Mutations in a nanobody designed against the ribosomal protein S18 acetylase RimI

The target was the ribosomal protein S18 acetylase RimI from Dyadobacter.

Target sequence: MNQVLIIRHAVLHDLPSLLHLANQLSDTVQVSEQYLQEHLSALLADDNHCILVATQEGMVVGYISGYFHQAIYASAMVAYIDEVVVDSGSRARSIGSQMMQKFEKLCQEKGCRLISLATFGAKDFYEKLGYRTKASYFKKSLP

Starting nanobody, numbered sequentially along the chain: QVQLQESGGGLVQPGGSLRLSCAASGTISKISVLGWYRQAPGKERELVASILRSGLKIYAESVEGRFTISRDNVKNTLYLQMNSLKPEDTAMYYCRDWSSSSWGQGTQVTVSS

Computed backbone of the complex, before any changes:
């Protein structure tokens, strides 16, 4: 039986699944339960943030999160993708691309002309979706 | 390798109560997310209740106010107290450690007059 994937906006009841999935972003990511308790409701209500979950057979198997802002250099609204996570226990290989497609459609509906992201090891995945690398991504931790 | 075993299901009349148990083979105090799913015939699995390591409890809207999740870190047991049961609560109930990819056999809850 082919499994139906449903991609929808996250709701507060998704908190346990979001915690579980976010801890899979990398070996060094450990998401604070307290942070999610305190901030998730506000993030879900913020029109400038978007969290989508992918569900399969009633289970959340992935999420994508990002935000939107007006950018002078683009003369338009732009989107930045913060996180794309597919549950390590899930076998469907198209979950990531389907979440990306849904997010891109929402960005177009909001009038975004550009979507950007940074990736450590998923270059081929994003290139197949039409993304191109143009610049280095730099980070600095603040005290 | 924590193994989980559900119990406590049964046949109950509408308005009745049941307490489900989920016995763990090992320590559950450091498991970040524990919870209960249910699956009615012909339906997808539904997250019913979860409890985080901090003690935060999260419920599906359909059961909030009627069900209470809890855990006993000494007995390594997860519980679901189900009150004011309705026919639509009829399902196979499963407990889950979110870090595990496996499901147990579940315990059947049947609510009928």
């Amino acid at each position: 039986m082919n499994q139906v994937l449903i991609i929808r906006h996250a709701v507060l009841h998704d908190l346990p699944s979001l915690l579980h999935l976010a801890n899979q972003l990398s070996d060094t990511v450990q998401v604070s339960e307290q942070y999610l308790q305190e901030h998730l409701s506000a993030l879900l209500a913020d029109d400038n943030h978007c969290i989508l979950v992918a569900t399969q057979e009633g289970m959340v198997v992935g999420y994508i999160s990002g935000y939107f802002h007006q950018a002078i250099y683009a003369s338009a609204m732009v989107a930045y993708i913060d996180e794309v996570v597919v549950d390590s226990g899930s076998r469907a290989r198209s979950i990531g691309s389907q979440m990306m497609q849904k997010f891109e459609k929402l960005c177009q509906e909001k009038g975004c002309r550009l979507i950007s992201l940074a990736t450590f090891g998923a270059k081929d995945f994003y290139e197949k979706l039409g993304y191109r690398t143009k610049a280095s991504y730099f980070k600095k931790s603040l005290p | 390798q924590v193994q989980l075993q559900e119990s406590g299901g049964g046949l109950v009349q509408p308005g009745g109560s049941l307490r489900l148990s989920c016995a763990a083979s090992g320590t559950i105090s450091k498991i970040s997310v524990l919870g209960w799913y249910r699956q009615a015939p012909g339906k997808e699995r539904e997250l019913v209740a979860s409890i985080l390591r901090s003690g935060l409890k999260i419920y599906a809207e359909s059961v909030e106010g009627r069900f209470t999740i809890s855990r006993d870190n000494v007995k390594n047991t997860l519980y679901l107290q189900m009150n004011s049961l309705k026919p639509e609560d009829t399902a196979m109930y499963y407990c889950r450690d979110w870090s595990s990819s496996s499901w147990g056999q579940g315990t059947q809850v049947t609510v009928s007059s």

All structures, and all gains, losses or lack of change in binding, were computed rather than measured.

With the starting design as the baseline, mutation of the nanobody's arginine 96 to isoleucine decreased predicted affinity. Both side chains, in CDR3, only grazed the target's Met59, so the contacts did not explain the decrease.

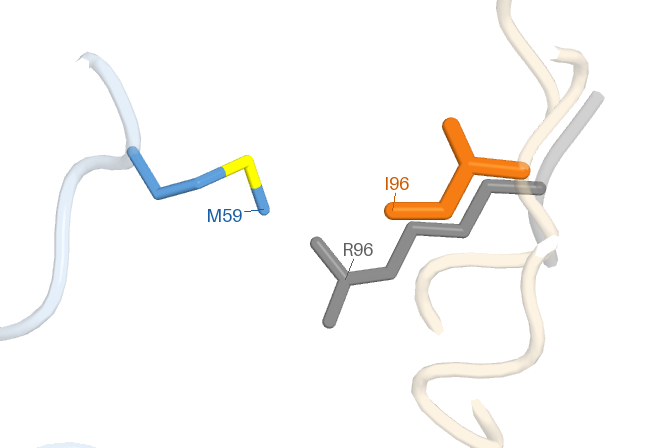
Arginine 96 to isoleucine near target Met59, with the old side chain in gray, the new one in orange and target residues in blue. Throughout, dashed lines are the polar contacts of just the one model drawn; a bond that most other predictions lack is treated as absent in the text.

Following mutation of serine 50 to tyrosine in CDR2, the target was predicted to be bound far less well than by the baseline. Ser50 had rested against the target's Pro16, whereas the variant could not be placed reliably on the target. A bulky ring probably did not fit the space occupied by serine.

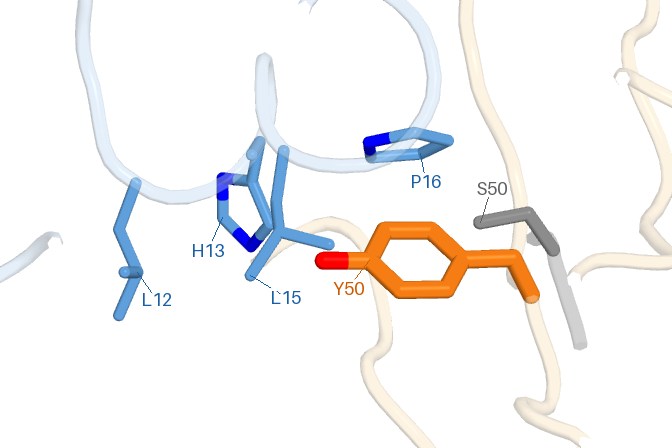
Serine 50 to tyrosine, with target Leu12, His13, Leu15 and Pro16.

The variant combining leucine 52 to arginine in CDR2 and tryptophan 98 to histidine in CDR3 was expected to bind much less tightly than the baseline. Leu52 had packed against target Leu19 and Glu33, while Trp98 had covered target Pro16 and His20 and hydrogen-bonded to His20 through its backbone. No dependable binding mode emerged. Both mutations made hydrophobic packing residues more polar, and either could have been responsible.

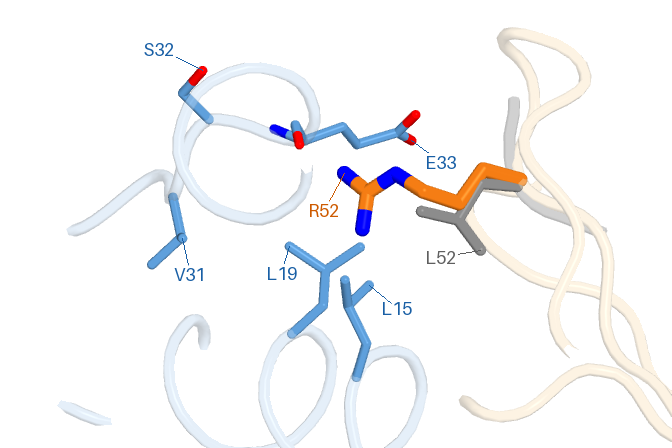
Leucine 52 to arginine, overlaid on the baseline pose, with target Leu15, Leu19, Val31, Ser32 and Glu33.

The CDR2 variant with serine 54 to alanine and leucine 56 to arginine looked, in the model, like a far worse binder than the baseline. Ser54 had hydrogen-bonded to target Glu33 through both backbone and side chain, and Leu56 had lain against target Gln37. The variant's position on the target was uncertain. Alanine removed a hydrogen-bonding hydroxyl and arginine brought charge to a packing position, but their effects could not be separated.

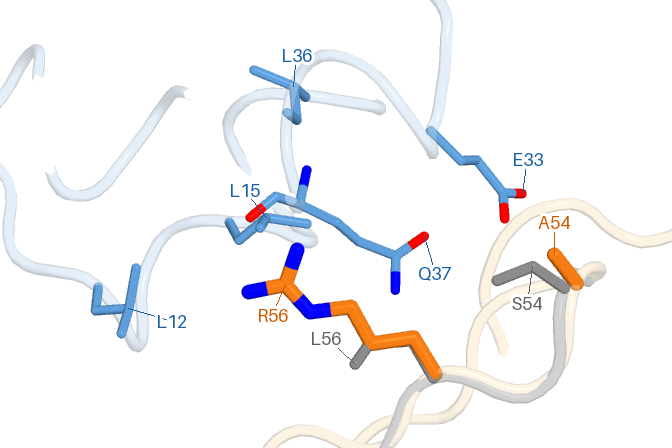
Serine 54 to alanine and leucine 56 to arginine, overlaid on the baseline pose, with target Leu12, Leu15, Glu33, Leu36 and Gln37.

As a result of mutating isoleucine 58 to leucine in CDR2, computed affinity fell. Ile58 had touched target His13, Leu15 and Pro16. Leucine kept the Leu15 and Pro16 contacts but lost His13, while elsewhere the nanobody's Arg96 settled against target Met59. Because the two isomers differ in where they branch, branching at the beta carbon may have suited the surface near His13 better.

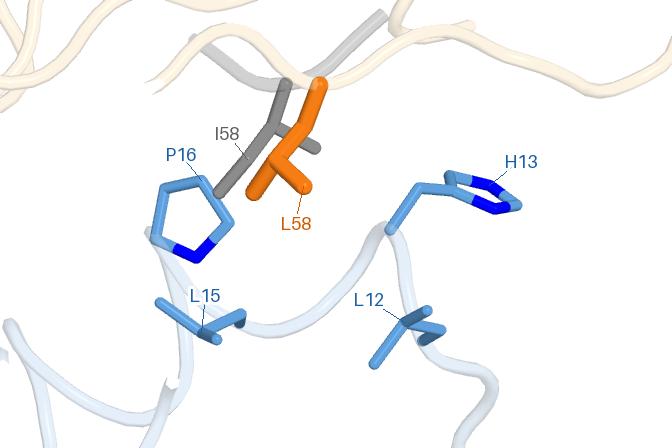
Isoleucine 58 to leucine, with target Leu12, His13, Leu15 and Pro16.

After mutation of tryptophan 98 to tyrosine, the target was predicted to be bound better than by the baseline. Tyrosine preserved the packing on target Pro16 and His20 and the backbone hydrogen bond to His20, and it also reached target Ser17. Aromatic rings stack well on proline and histidine, and the narrower phenol ring apparently fitted this stretch of helix more closely. This variant became the baseline.

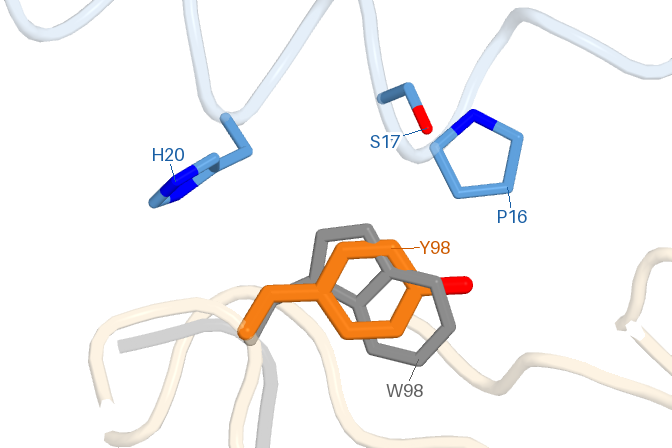
Tryptophan 98 to tyrosine, with target Pro16, Ser17 and His20.

The variant carrying serine 50 to threonine and tyrosine 98 to arginine was expected to bind less tightly than the new baseline. Thr50 still met target Pro16, as serine had. Arg98 stayed against target His20 but gave up Pro16, Ser17 and the backbone hydrogen bond to His20. It instead packed on target Met59, hydrogen-bonded to the backbone of target Val60 and formed a salt bridge with target Asp87. These new interactions may not have compensated for the lost ring packing, although threonine could also have contributed.

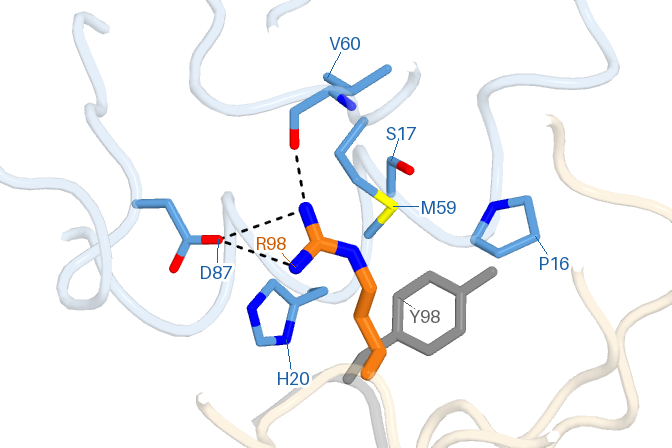
Tyrosine 98 to arginine, with target Pro16, Ser17, His20, Met59, Val60 and Asp87.

With arginine 53 to asparagine in CDR2 and serine 99 to histidine in CDR3, the modelled nanobody looked like a worse binder than the baseline. Asn53 retained the backbone hydrogen bond to target Glu33, and His99, like serine, only brushed target His20. Elsewhere, the nanobody's Val33 in CDR1 lost contact with target Pro16. That loss, or the removal of a positive charge near Glu33, might account for the result, but neither mutation was tested alone.

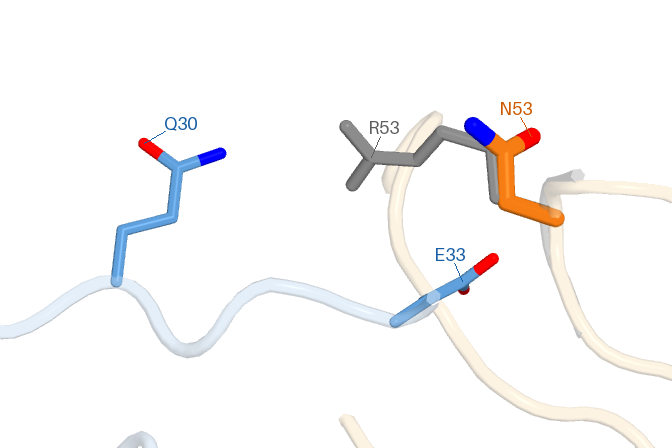
Arginine 53 to asparagine, with target Gln30 and Glu33.

Mutation of tyrosine 98 to aspartate lowered predicted affinity sharply. Tyrosine had spanned target Pro16, Ser17 and His20, whereas the aspartate variant gave no credible complex. A short, charged side chain presumably could not replace the ring's broad packing surface, and would be costly to shield from water.

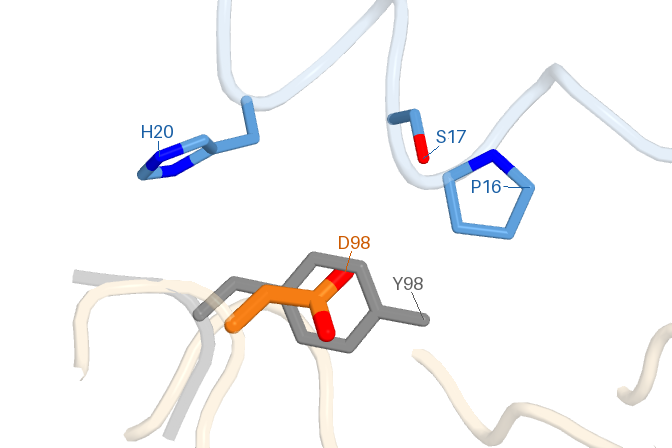
Tyrosine 98 to aspartate, with target Pro16, Ser17 and His20.

Following the CDR2 mutations leucine 56 to aspartate and tyrosine 59 to isoleucine, the target was expected to be bound far more weakly than by the baseline. Leu56 had packed on target Gln37, and the backbone of Tyr59 had hydrogen-bonded to target His13. The variant was not docked with confidence. Aspartate would have placed a negative charge near target Glu33 while removing hydrophobic surface, although a contribution from Ile59 could not be excluded.

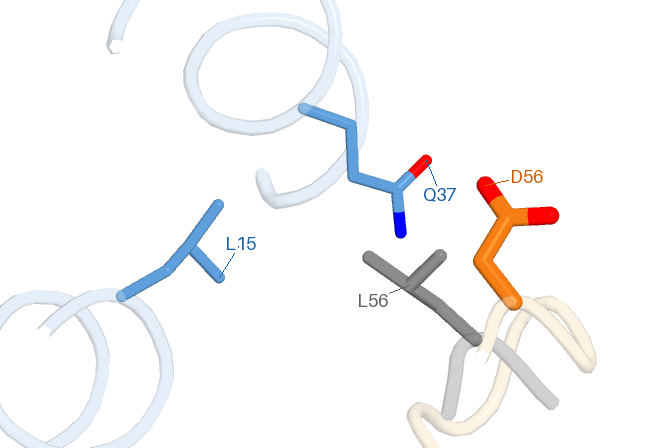
Leucine 56 to aspartate, with target Leu15 and Gln37.

The tyrosine 98 to threonine variant was predicted to bind much less tightly than the baseline. Its placement was unreliable, leaving no evidence that the contacts with target Pro16, Ser17 and His20 survived. Since threonine is neutral, the result suggested that charge was not the only problem with aspartate, and that this position needed a large packing surface.

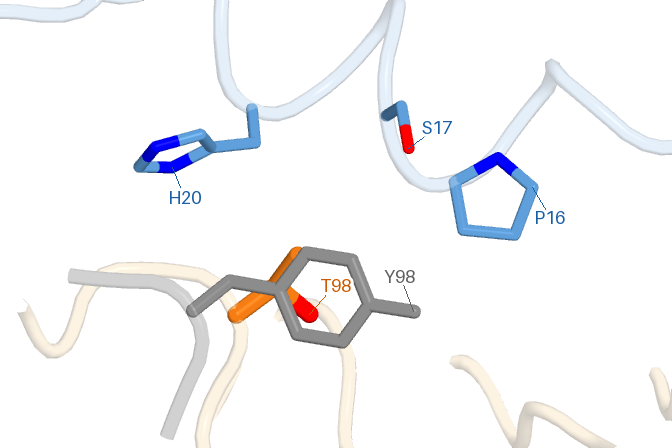
Tyrosine 98 to threonine, with target Pro16, Ser17 and His20.

The serine 50 to isoleucine variant appeared, by computation, to be a far worse binder than the baseline. Serine's contact with target Pro16 gave way to an ill-defined complex. A hydrophobic side chain might ordinarily suit proline, but this outcome, like that for tyrosine, pointed to limited room. Threonine, only a little larger than serine, had at least kept the contact.

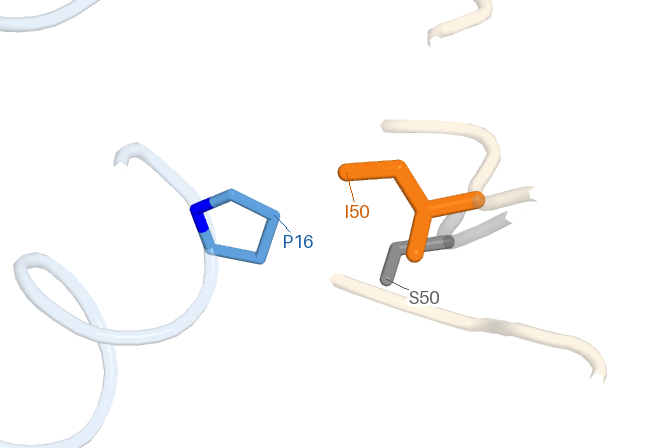
Serine 50 to isoleucine, with target Pro16.

As a result of mutating serine 99 to glycine, modelled affinity dropped steeply. Either residue made only glancing contact with target His20, but the nanobody's Leu52 no longer packed against target Leu19. The local contacts did not explain so large an effect. Glycine may have loosened CDR3 next to Tyr98 and shifted the way the nanobody sat.

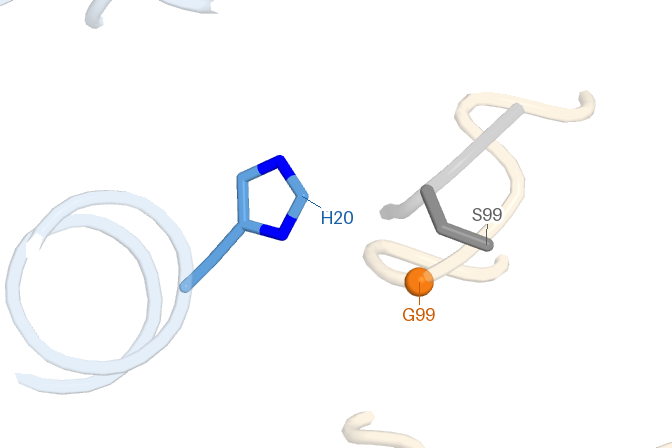
Serine 99 to glycine, with target His20.

After mutation of serine 54 to leucine, the target was predicted to be bound much less well than by the baseline. Leucine kept the backbone hydrogen bond to target Glu33, but replaced the side-chain hydrogen bond with simple packing against that residue. The carboxylate of Glu33 probably needed the serine hydroxyl as a partner, which was also consistent with the earlier variant containing Ala54.

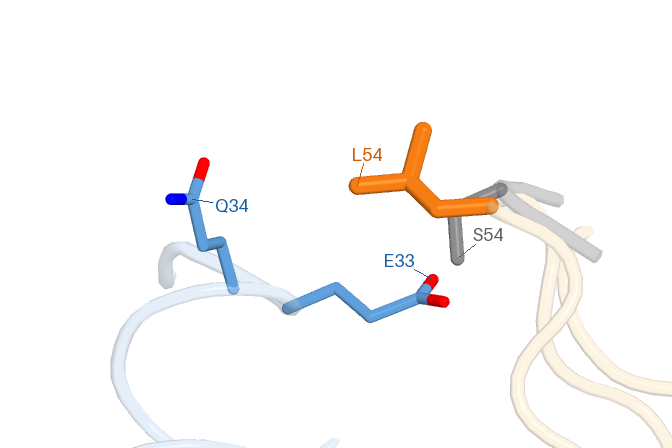
Serine 54 to leucine, with target Glu33 and Gln34.

The variant pairing serine 50 to tyrosine with tyrosine 59 to glutamine was expected to bind far less tightly than the baseline. With no trustworthy pose, neither the packing of position 50 on target Pro16 nor the backbone hydrogen bond from position 59 to target His13 could be confirmed. Tyr50 alone had already been strongly unfavorable in the starting design, so little could be learned about Gln59.

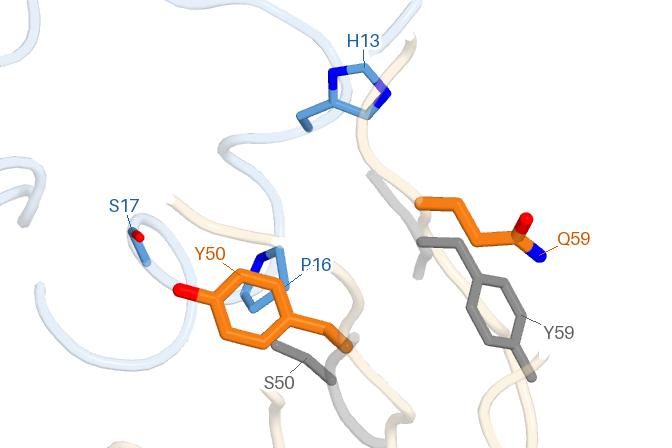
Serine 50 to tyrosine and tyrosine 59 to glutamine, with target His13, Pro16 and Ser17.

The variant with leucine 56 to isoleucine and isoleucine 58 to valine looked, in the model, like a better binder than the baseline. Ile56 kept leucine's contact with target Gln37 and added packing against target Glu33. Val58 touched target His13 and Pro16, as Ile58 did in the Tyr98 baseline. Both new residues were hydrophobic and beta-branched, and may have refined the fit of CDR2, although the gain could not be assigned to either. Both mutations were carried into the baseline.

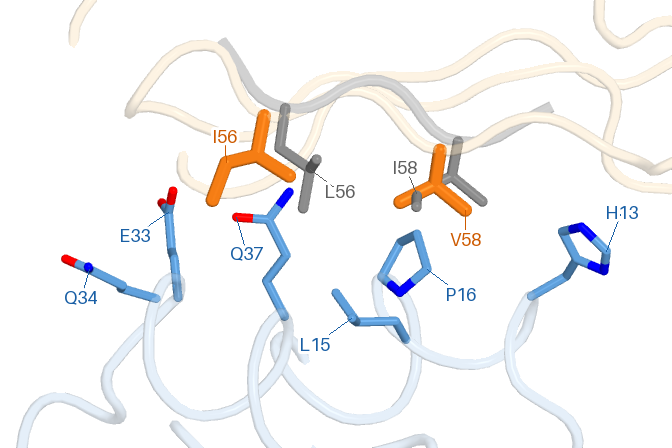
Leucine 56 to isoleucine and isoleucine 58 to valine, with target His13, Leu15, Pro16, Glu33, Gln34 and Gln37.

Mutation of serine 50 to lysine greatly reduced predicted affinity. Where serine had fitted against target Pro16, lysine left the binding mode unresolved. Aromatic, aliphatic and charged replacements had thus all fared poorly here, suggesting that their shared bulk was the obstacle.

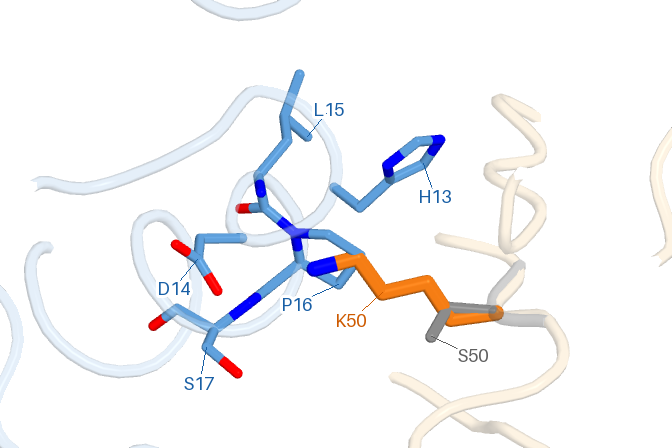
Serine 50 to lysine, overlaid on the baseline pose, with target His13, Asp14, Leu15, Pro16 and Ser17.

The best design overall combined tryptophan 98 to tyrosine, leucine 56 to isoleucine and isoleucine 58 to valine. It was predicted to bind far better than the starting nanobody, with moderate confidence in the modelled interface.

Final sequence: QVQLQESGGGLVQPGGSLRLSCAASGTISKISVLGWYRQAPGKERELVASILRSGIKVYAESVEGRFTISRDNVKNTLYLQMNSLKPEDTAMYYCRDYSSSSWGQGTQVTVSS

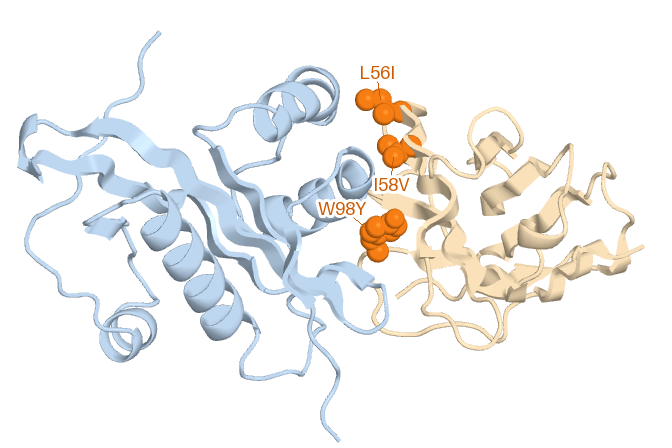
The final complex, with the target in pale blue, the nanobody in pale orange and side chains that differ from the start as orange spheres.

The predictions favored a binder that closely covered two helical patches of the target, His13 to His20 and Glu33 to Gln37. Target Pro16 was central, meeting the nanobody's Val33, Ser50, Leu52, Val58 and Tyr98. At the edge, the nanobody's Tyr37, Arg96 and Trp103 packed on target Met59, its Glu44 on target Glu57 and Gly58, and its Glu61 on target His13.

On the nanobody, the preferred side chains were a large aromatic ring at position 98, ideally tyrosine, a small serine at 50, and a hydrogen-bonding serine at 54 facing target Glu33. Beta-branched hydrophobic residues did best at 56 and 58. Leu52, and the backbone hydrogen bonds from Arg53 and Tyr59 to target Glu33 and His13, persisted in the best design, although these positions were never mutated alone. The predictions argued against bulk at 50, short polar residues at 98, leucine at 54 or 58 and, less conclusively, charge at 52 or 56. They also favored keeping Arg96 and Ser99, where mutations were costly despite little direct contact with the target.